# Designing a minibinder against a Roseovarius tolerans glyoxalase superfamily protein

The starting design was an 84-residue minibinder that lay against its target with three helices. The target was a Glyoxalase/Bleomycin resistance protein/Dioxygenase superfamily protein from Roseovarius tolerans, possibly a single domain of it.

Target sequence: MLTFDPEQFRFHHIGVACRRIECEQRGWAALGYAPEGARFEDPLQGVAGIFMKGSGPRVELLEELPGSETLTPFLEVGTKMYHQAFEVPDLDRGMAHLQHYRAKALSPPKPAVAFGGRRVVFLMLPTRLIAELIEME

Starting binder: SRIARARSVVKEFYRKDPGNVRGLMSAIALLIAAMPAKGSPGESEEEALERFDRQFAAYHRAQKLAEEGITEEELDAILDEIEQ

This is the structural model for those sequences.
């Protein structure tokens, strides 16, 4: 059995909860960030989003779709940058690796529109960081 | 405090729609995320990990109860357990 190499986790983005993407984009644009790709909507996740790229880490700006409250908890407590995401070649092995280090999956893996239907999963580390794993192509 | 606000958000979700399991669980996860990774000054690293394990055991119990129709008393007990 191949051991999982932690260097296989490839940073992808920081997730940013916001009320309106348009307003949030202006703030990131002032820092020299520009849109990366088109706005997407993901009814399964309850969000709309857009990626932005600049001189720092890629960000994923996320707002709630109408009727969704999936981001409300973060917005209410003031947590804007609420997760960090990493691509991994084998999602199940990446999950098992983090769980060996006592991370807890928040839910089962689900397909994500942002990644063309590739599966994602959110885990909380014992240090309370929320990590997202993204299944590679 | 941030913890008190996070608890208030959980209760607000419950009162608005007790059947919104996804929203309620997202709010409970945020409460756990707001808890300190190390509790008291005398808490060992392993004790902190065990406390984290217990918090997530409570999280999973809340999910099962919410899928069946969690009561406010059951929710309060879950939240009290998490905040220990």
């Amino acid at each position: 059995m191949l051991t999982f190499d932690p260097e296989q986790f490839r940073f992808h983005h920081i997730g940013v909860a916001c009320r309106r993407i348009e307003c949030e984009q202006r703030g990131w644009a002032a820092l020299g960030y520009a849109p990366e790709g088109a706005r997407f909507e993901d009814p399964l996740q309850g969000v709309a989003g857009i990626f932005m790229k600049g001189s720092g880490p890629r960000v994923e700006l996320l707002e709630e779709l109408p009727g969704s409250e999936t981001l409300t908890p973060f917005l209410e407590v003031g947590t804007k940058m609420y997760h960090q995401a990493f691509e991994v070649p084998d999602l199940d092995r990446g999950m098992a690796h983090l769980q060996h280090y006592r991370a807890k999956a928040l839910s089962p893996p689900k397909p994500a529109v942002a990644f063309g239907g590739r599966r994602v999963v959110f885990l909380m580390l014992p240090t309370r960081l929320i990590a997202e794993l993204i299944e590679m192509e | 405090s941030r913890i008190a606000r996070a608890r208030s958000v959980v209760k607000e979700f419950y009162r608005k729609d007790p059947g919104n399991v996804r929203g309620l669980m997202s709010a409970i996860a945020l409460l756990i995320a707001a808890m300190p990774a190390k509790g008291s000054p005398g808490e060992s690293e392993e004790e902190a990990l065990e406390r984290f394990d217990r918090q997530f055991a409570a999280y999973h119990r809340a999910q099962k109860l919410a899928e069946e129709g969690i009561t406010e008393e059951e929710l309060d007990a879950i939240l009290d357990e998490i905040e220990q």

Binder helix 1 and part of helix 2 covered the target's helical stretch around P73, F74 and V77. Further along helix 2, I32 and A33 met target M124. Helix 3 laid F52 and F56 against the same area and paired acidic side chains with target R102 and K104.

All structures and binding effects here were computed, not measured, and may be mistaken. Each candidate was made from, and compared with, the parent, meaning the best design up to that point.

1. R22Q replaced a helix 2 arginine that hydrogen-bonded to the backbone of target L44. Predicted binding held about steady. The glutamine only grazed target L44 and K110, suggesting that the hydrogen bond had contributed little.

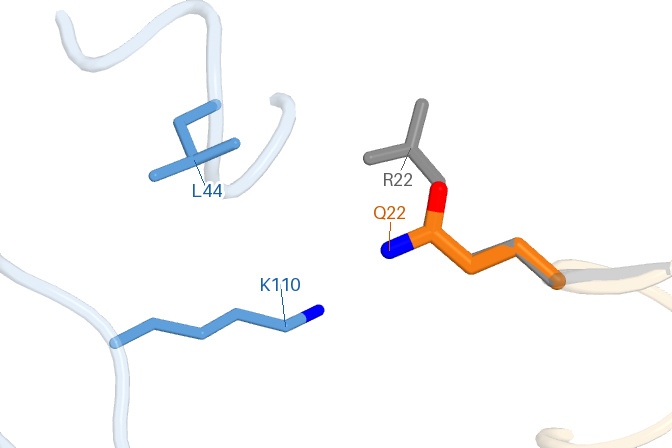
R22Q beside target L44 and K110, with the old side chain gray, the new one orange and target residues blue. The close-ups each come from a single predicted structure, whose polar contacts are dashed; the text goes by what most predictions agree on, which may be fewer bonds.

2. This candidate combined R5L, E46Y, F52I and Y59F. On the target, R5 had touched V77, E46 had paired with R102, F52 had contacted K104, M124, L125, P126 and R128, and Y59 had hydrogen-bonded to the L106 backbone. The set produced far looser predicted binding than the parent. L5 kept its contact, but I52 reached only target P126 and R128, and F59 lost the hydrogen bond. Binder E50 took over the salt bridge from position 46. The shrunken contact at 52 was a plausible cause, though not an isolated one.

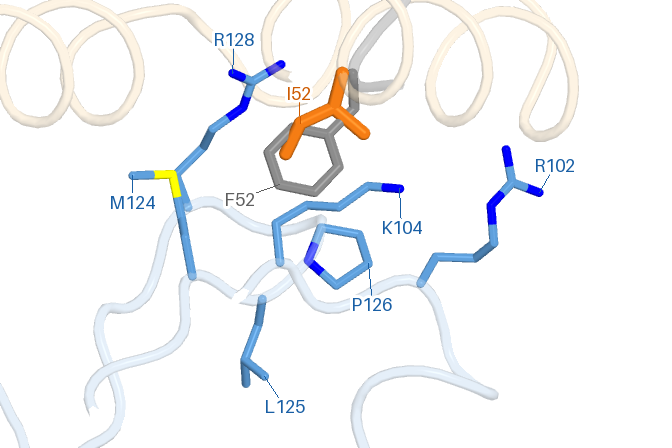
F52I with target R102, K104, M124, L125, P126 and R128.

3. E50S removed a helix 3 carboxylate that just brushed target R102. It was predicted to leave binding essentially unchanged. Serine was equally peripheral, and binder E46 and D53 probably already satisfied that arginine.

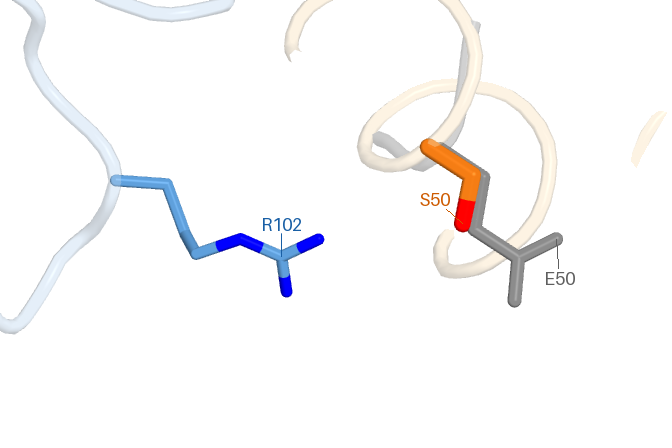
E50S near target R102.

4. S26Y put a large ring in helix 2, where serine had lightly touched target T70, P73 and F74. Predicted affinity turned out lower. The tyrosine only skimmed target K110, and binder A27 lost target P73, although R5 and R22 gained backbone hydrogen bonds to target E76 and Q45. The ring may have been too bulky for the helix to sit close.

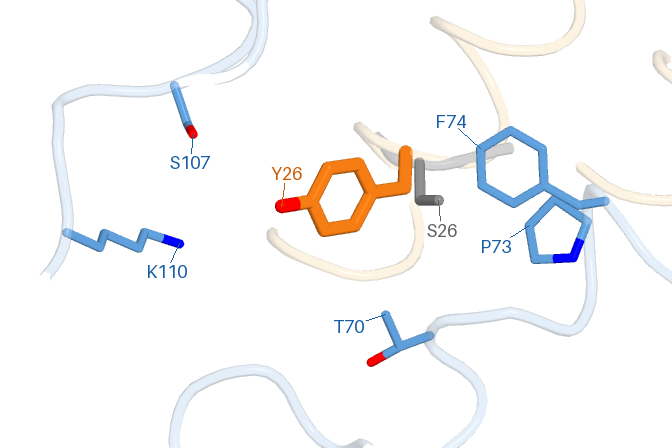
S26Y with target T70, P73, F74, S107 and K110.

5. K16M, L30F, P36A and R51L came together. K16 had formed a salt bridge with target E69, L30 had rested on target P73, F74 and V77, and P36 and R51 had lain near target R128. In the model, these changes seemed to hurt badly. The salt bridge went, as did binder A37's contact with target T127. F30 kept the same partners, A36 met target R128, and L51 had no lasting contact. Lost charge pairing or crowding at 30 might have outweighed removing the like charge at 51.

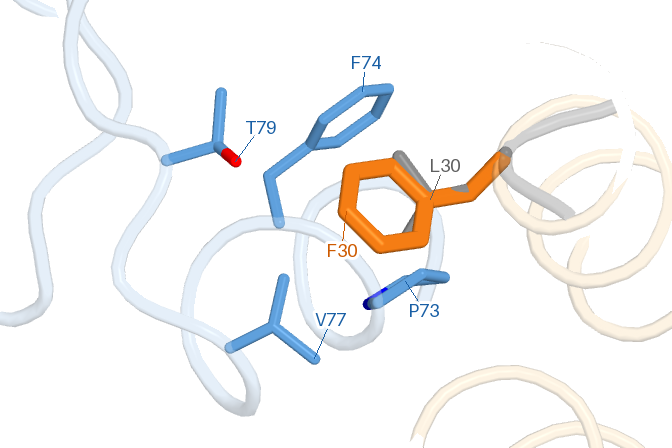
L30F with target P73, F74, V77 and T79.

6. F52W enlarged the helix 3 ring that lay among target K104, M124, L125, P126 and R128. Computed binding stayed about level. Tryptophan kept those contacts and hydrogen-bonded to the backbone of target R102, while binder E46 lost its salt bridge there. Gain and loss may have cancelled.

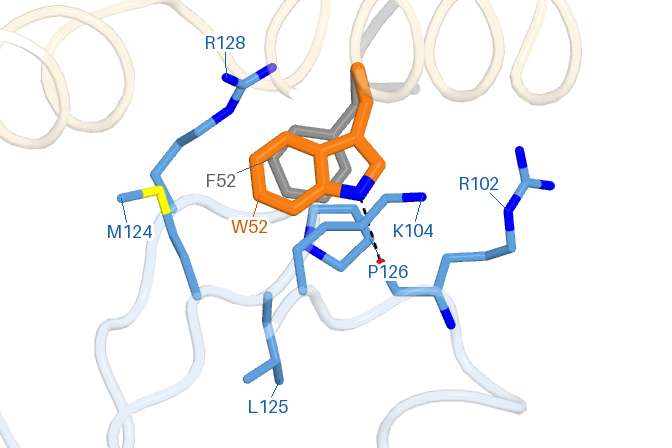
F52W with target R102, K104, M124, L125, P126 and R128.

7. L30S placed a small polar residue in helix 2, where leucine had covered target P73, F74 and V77. It produced tighter predicted binding and became the new parent. Serine still touched P73 and F74 and hydrogen-bonded to the P73 backbone, while binder R2 gained a bond to the backbone of target V77. A smaller side chain possibly let the helices settle closer.

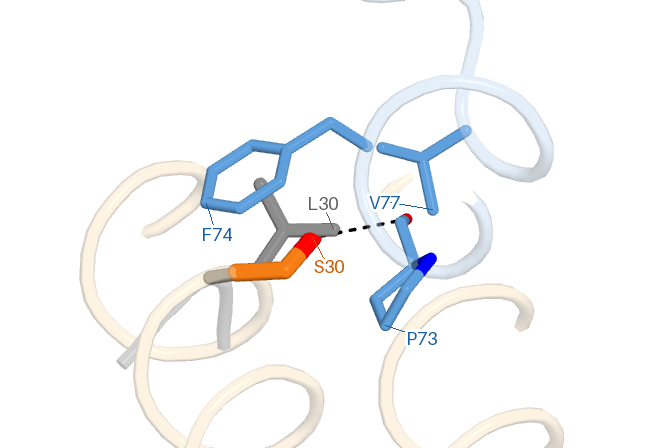
L30S with target P73, F74 and V77.

8. The next changes were R2Q, R22V, E46K and Y59F. On the target, R2 had hydrogen-bonded to V77 and T79, R22 had grazed L44, E46 had paired with R102, and Y59 had leaned on and bonded to L106. The set was predicted to weaken binding. All those hydrogen bonds and the salt bridge disappeared, and V22 and K46 made no lasting contact. The polar losses probably added up, with a lysine also ill suited to this basic patch.

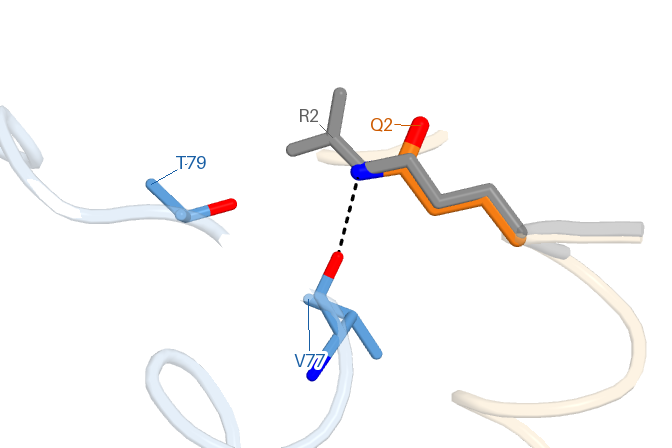
R2Q with target V77 and T79.

9. S30A removed the hydroxyl bonded to the backbone of target P73. Modelled affinity came out about the same, and the serine parent stayed. Alanine still touched target P73 and F74, so the advantage over leucine probably came from small size more than from hydrogen bonding.

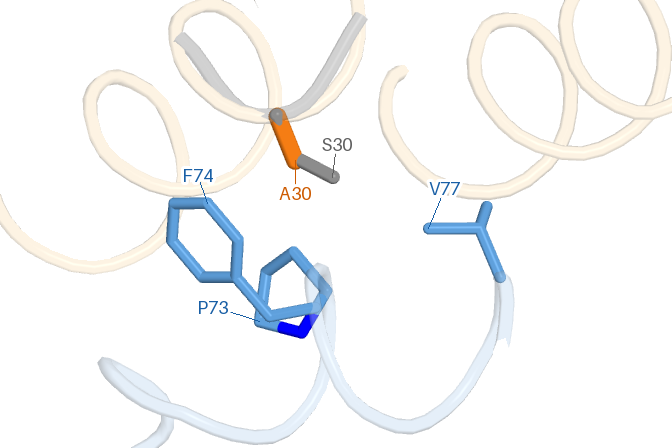
S30A with target P73, F74 and V77.

10. I32D introduced a charge in helix 2, where isoleucine touched target M124 and its backbone bonded to target R128. The change seemed to hurt predicted binding severely. Aspartate kept both contacts, but binder A33 lost M124. Stripping water from a carboxylate beside a nonpolar methionine was a likely cost.

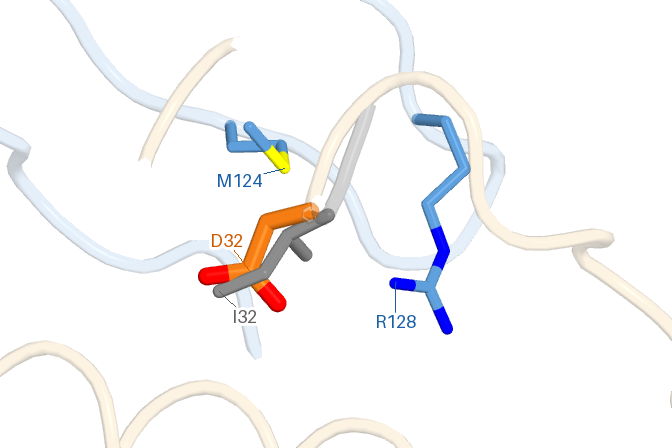
I32D with target M124 and R128.

11. R22Q was tried on the serine parent, in which the arginine only grazed target L44. Predicted binding was steady. Glutamine just brushed target K110, so one marginal contact had replaced another.

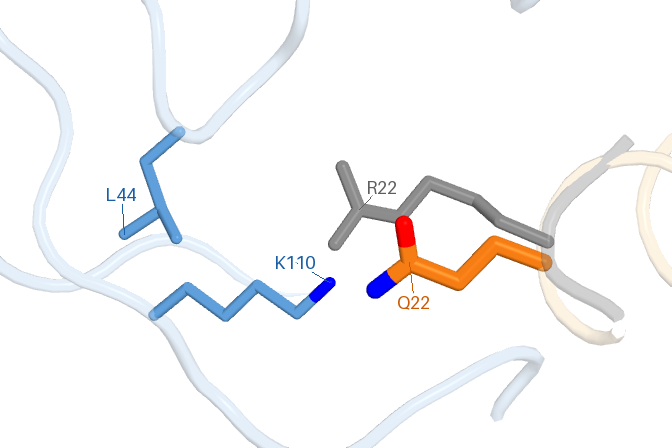
R22Q with target L44 and K110.

12. K16R altered the helix 1 partner of target E69. It gave roughly equivalent computed binding. The salt bridge survived, and binder R5 picked up contact with target E76. Either positive side chain apparently served.

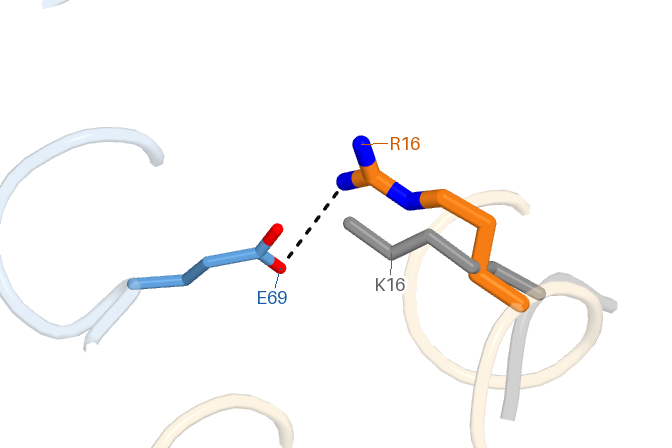
K16R with target E69.

13. A27K lengthened a helix 2 residue that sat against target P73. It was predicted to weaken binding greatly. Lysine kept P73 and reached target E69, bonding to its backbone. However, binder F13 lost target T72 and P73, and binder S26 lost a hydrogen bond to the target T70 backbone. The long chain probably wedged its neighbours away.

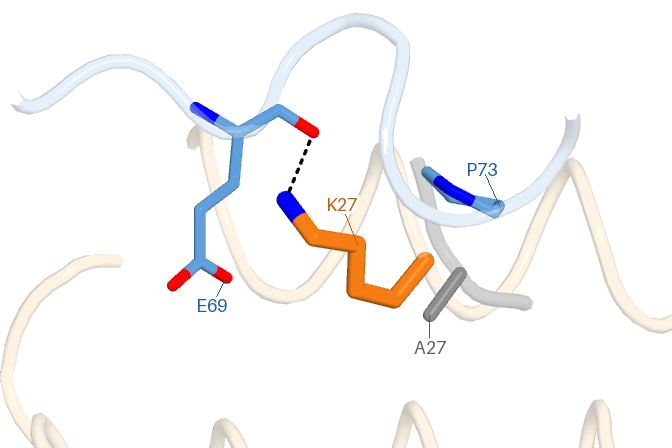
A27K with target E69 and P73.

14. This candidate carried V10A, F13I, R22Q and S30A. In helix 1, V10 had no lasting target contact, while F13 touched target E69, T72 and P73. R22 grazed target L44, and S30 bonded to target P73. Predicted affinity turned out higher, and all four changes passed into the new parent. I13 kept E69 and P73, Q22 bonded to the L44 backbone, A30 touched P73 and F74, and binder R5 gained target E76. R22Q and S30A had each been neutral alone, which suggested a role for the helix 1 changes or the combination, but the contacts did not settle it.

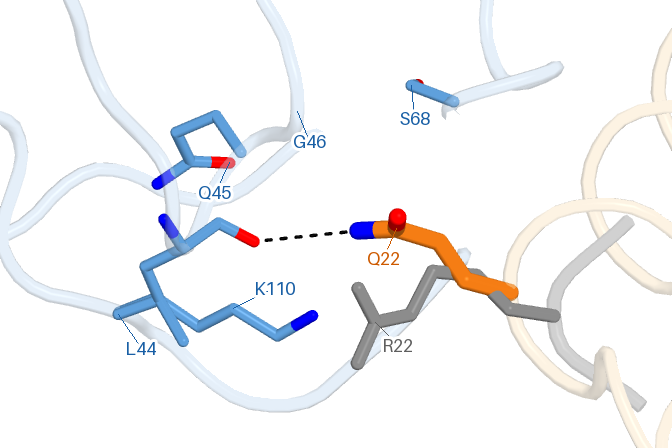
R22Q with target L44, Q45, G46, S68 and K110.

15. N20D added a charge to a binder loop that lightly touched target E69. In the model, it seemed to do next to nothing. Aspartate remained at the fringe, presumably too exposed to solvent for repulsion to matter.

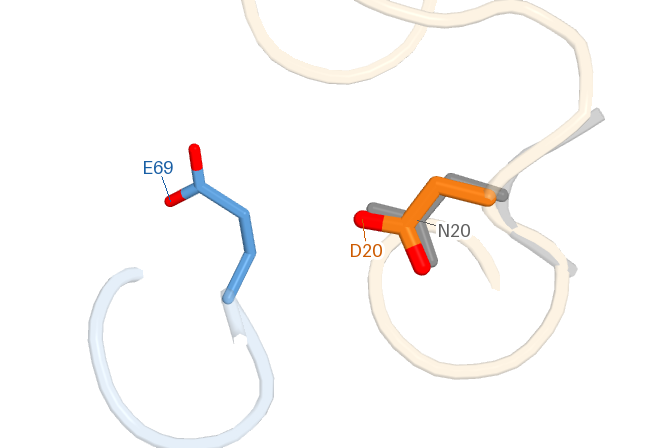
N20D near target E69.

16. A33I, D53E, F56M and Y59N were made together. On the target, A33 had touched M124, D53 had paired with R102 and K104, F56 had spanned K104, L106 and M124, and Y59 had bonded to L106. Predicted binding was lower. I33 added target F74 and I130, but E53 kept only the R102 salt bridge, M56 lost L106, and N59 scarcely reached it. Uncovering L106 may have outweighed the added contacts.

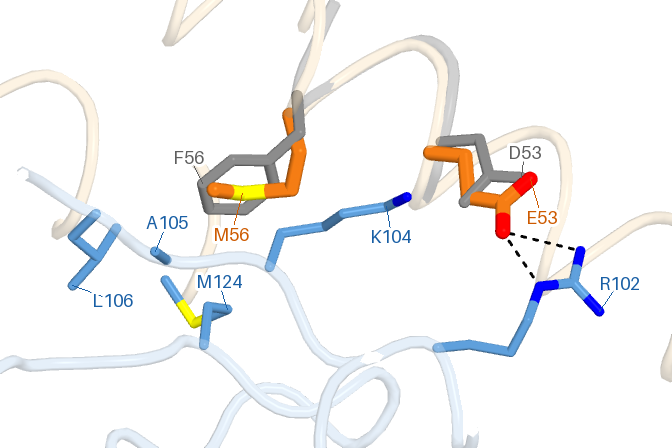
F56M and D53E with target R102, K104, A105, L106 and M124.

17. I32R put a positive charge in place of the isoleucine that contacted target M124 and R128. It produced looser predicted binding than the parent. Arginine kept those contacts, but binder A33 lost target M124, and F56 lost both M124 and L106. With either charge unfavorable, this site appeared to need a nonpolar side chain.

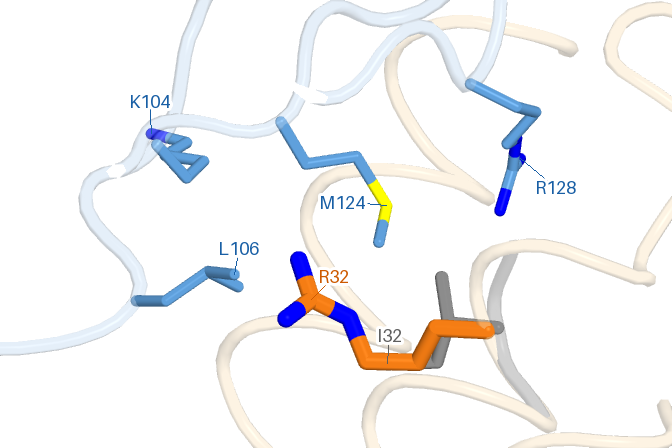
I32R with target K104, L106, M124 and R128.

18. I32V, Q55M, F56Q and Y59H were combined. On the target, I32 had touched M124, Q55 had hydrogen-bonded to R128, F56 had spanned K104, L106 and M124, and Y59 had bonded to L106. The set was predicted to weaken binding. V32 kept its contacts, but Q56 retained only K104, and positions 55 and 59 lost their hydrogen bonds. Binder A33 also lost target M124, and F52 lost K104. New backbone bonds from binder M35 and P36 to target R128 apparently could not offset the thinner nonpolar cover.

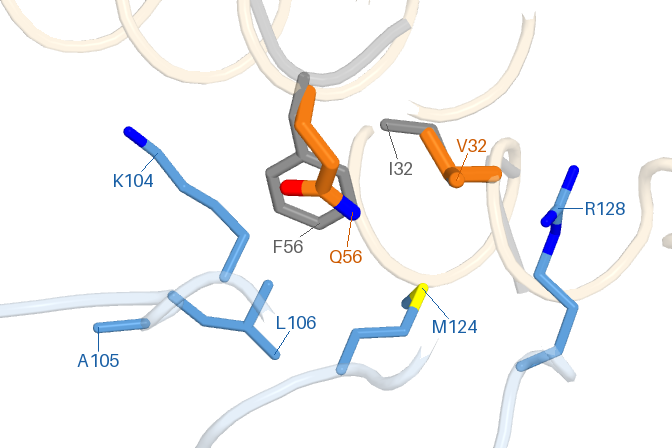
F56Q and I32V with target K104, A105, L106, M124 and R128.

The best design was candidate 14, which differed from the start by V10A, F13I, R22Q and L30A. It was predicted to bind far better than the start, with a confidently modelled interface.

Final binder: SRIARARSVAKEIYRKDPGNVQGLMSAIAALIAAMPAKGSPGESEEEALERFDRQFAAYHRAQKLAEEGITEEELDAILDEIEQ

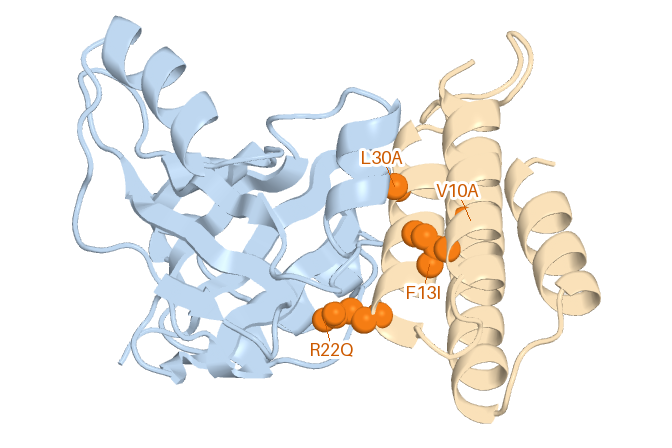
The final complex, with the target pale blue, the binder pale orange and the side chains that differ from the start as orange spheres.

The predictions favored a close fit over target T70, P73 and F74: serine at binder position 26, alanine at 27, and serine or alanine at 30. Against target M124 and its neighbours, they favored nonpolar isoleucine at binder 32 and a large aromatic, phenylalanine or tryptophan, at 52. They also leaned toward keeping F56 and Y59 over target L106, although those were only changed in groups.

Around these patches, the favored designs had lysine or arginine at binder 16 for target E69, R2 bonding to target V77 and T79, and acidic E46 and D53 facing target R102 and K104, though no change isolated the value of these polar contacts. Binder positions 20, 22 and 50 tolerated the polar swaps tried. The predictions argued against bulk at 26, 27 and 30, charge at 32, and removing several aromatic or polar contacts at once.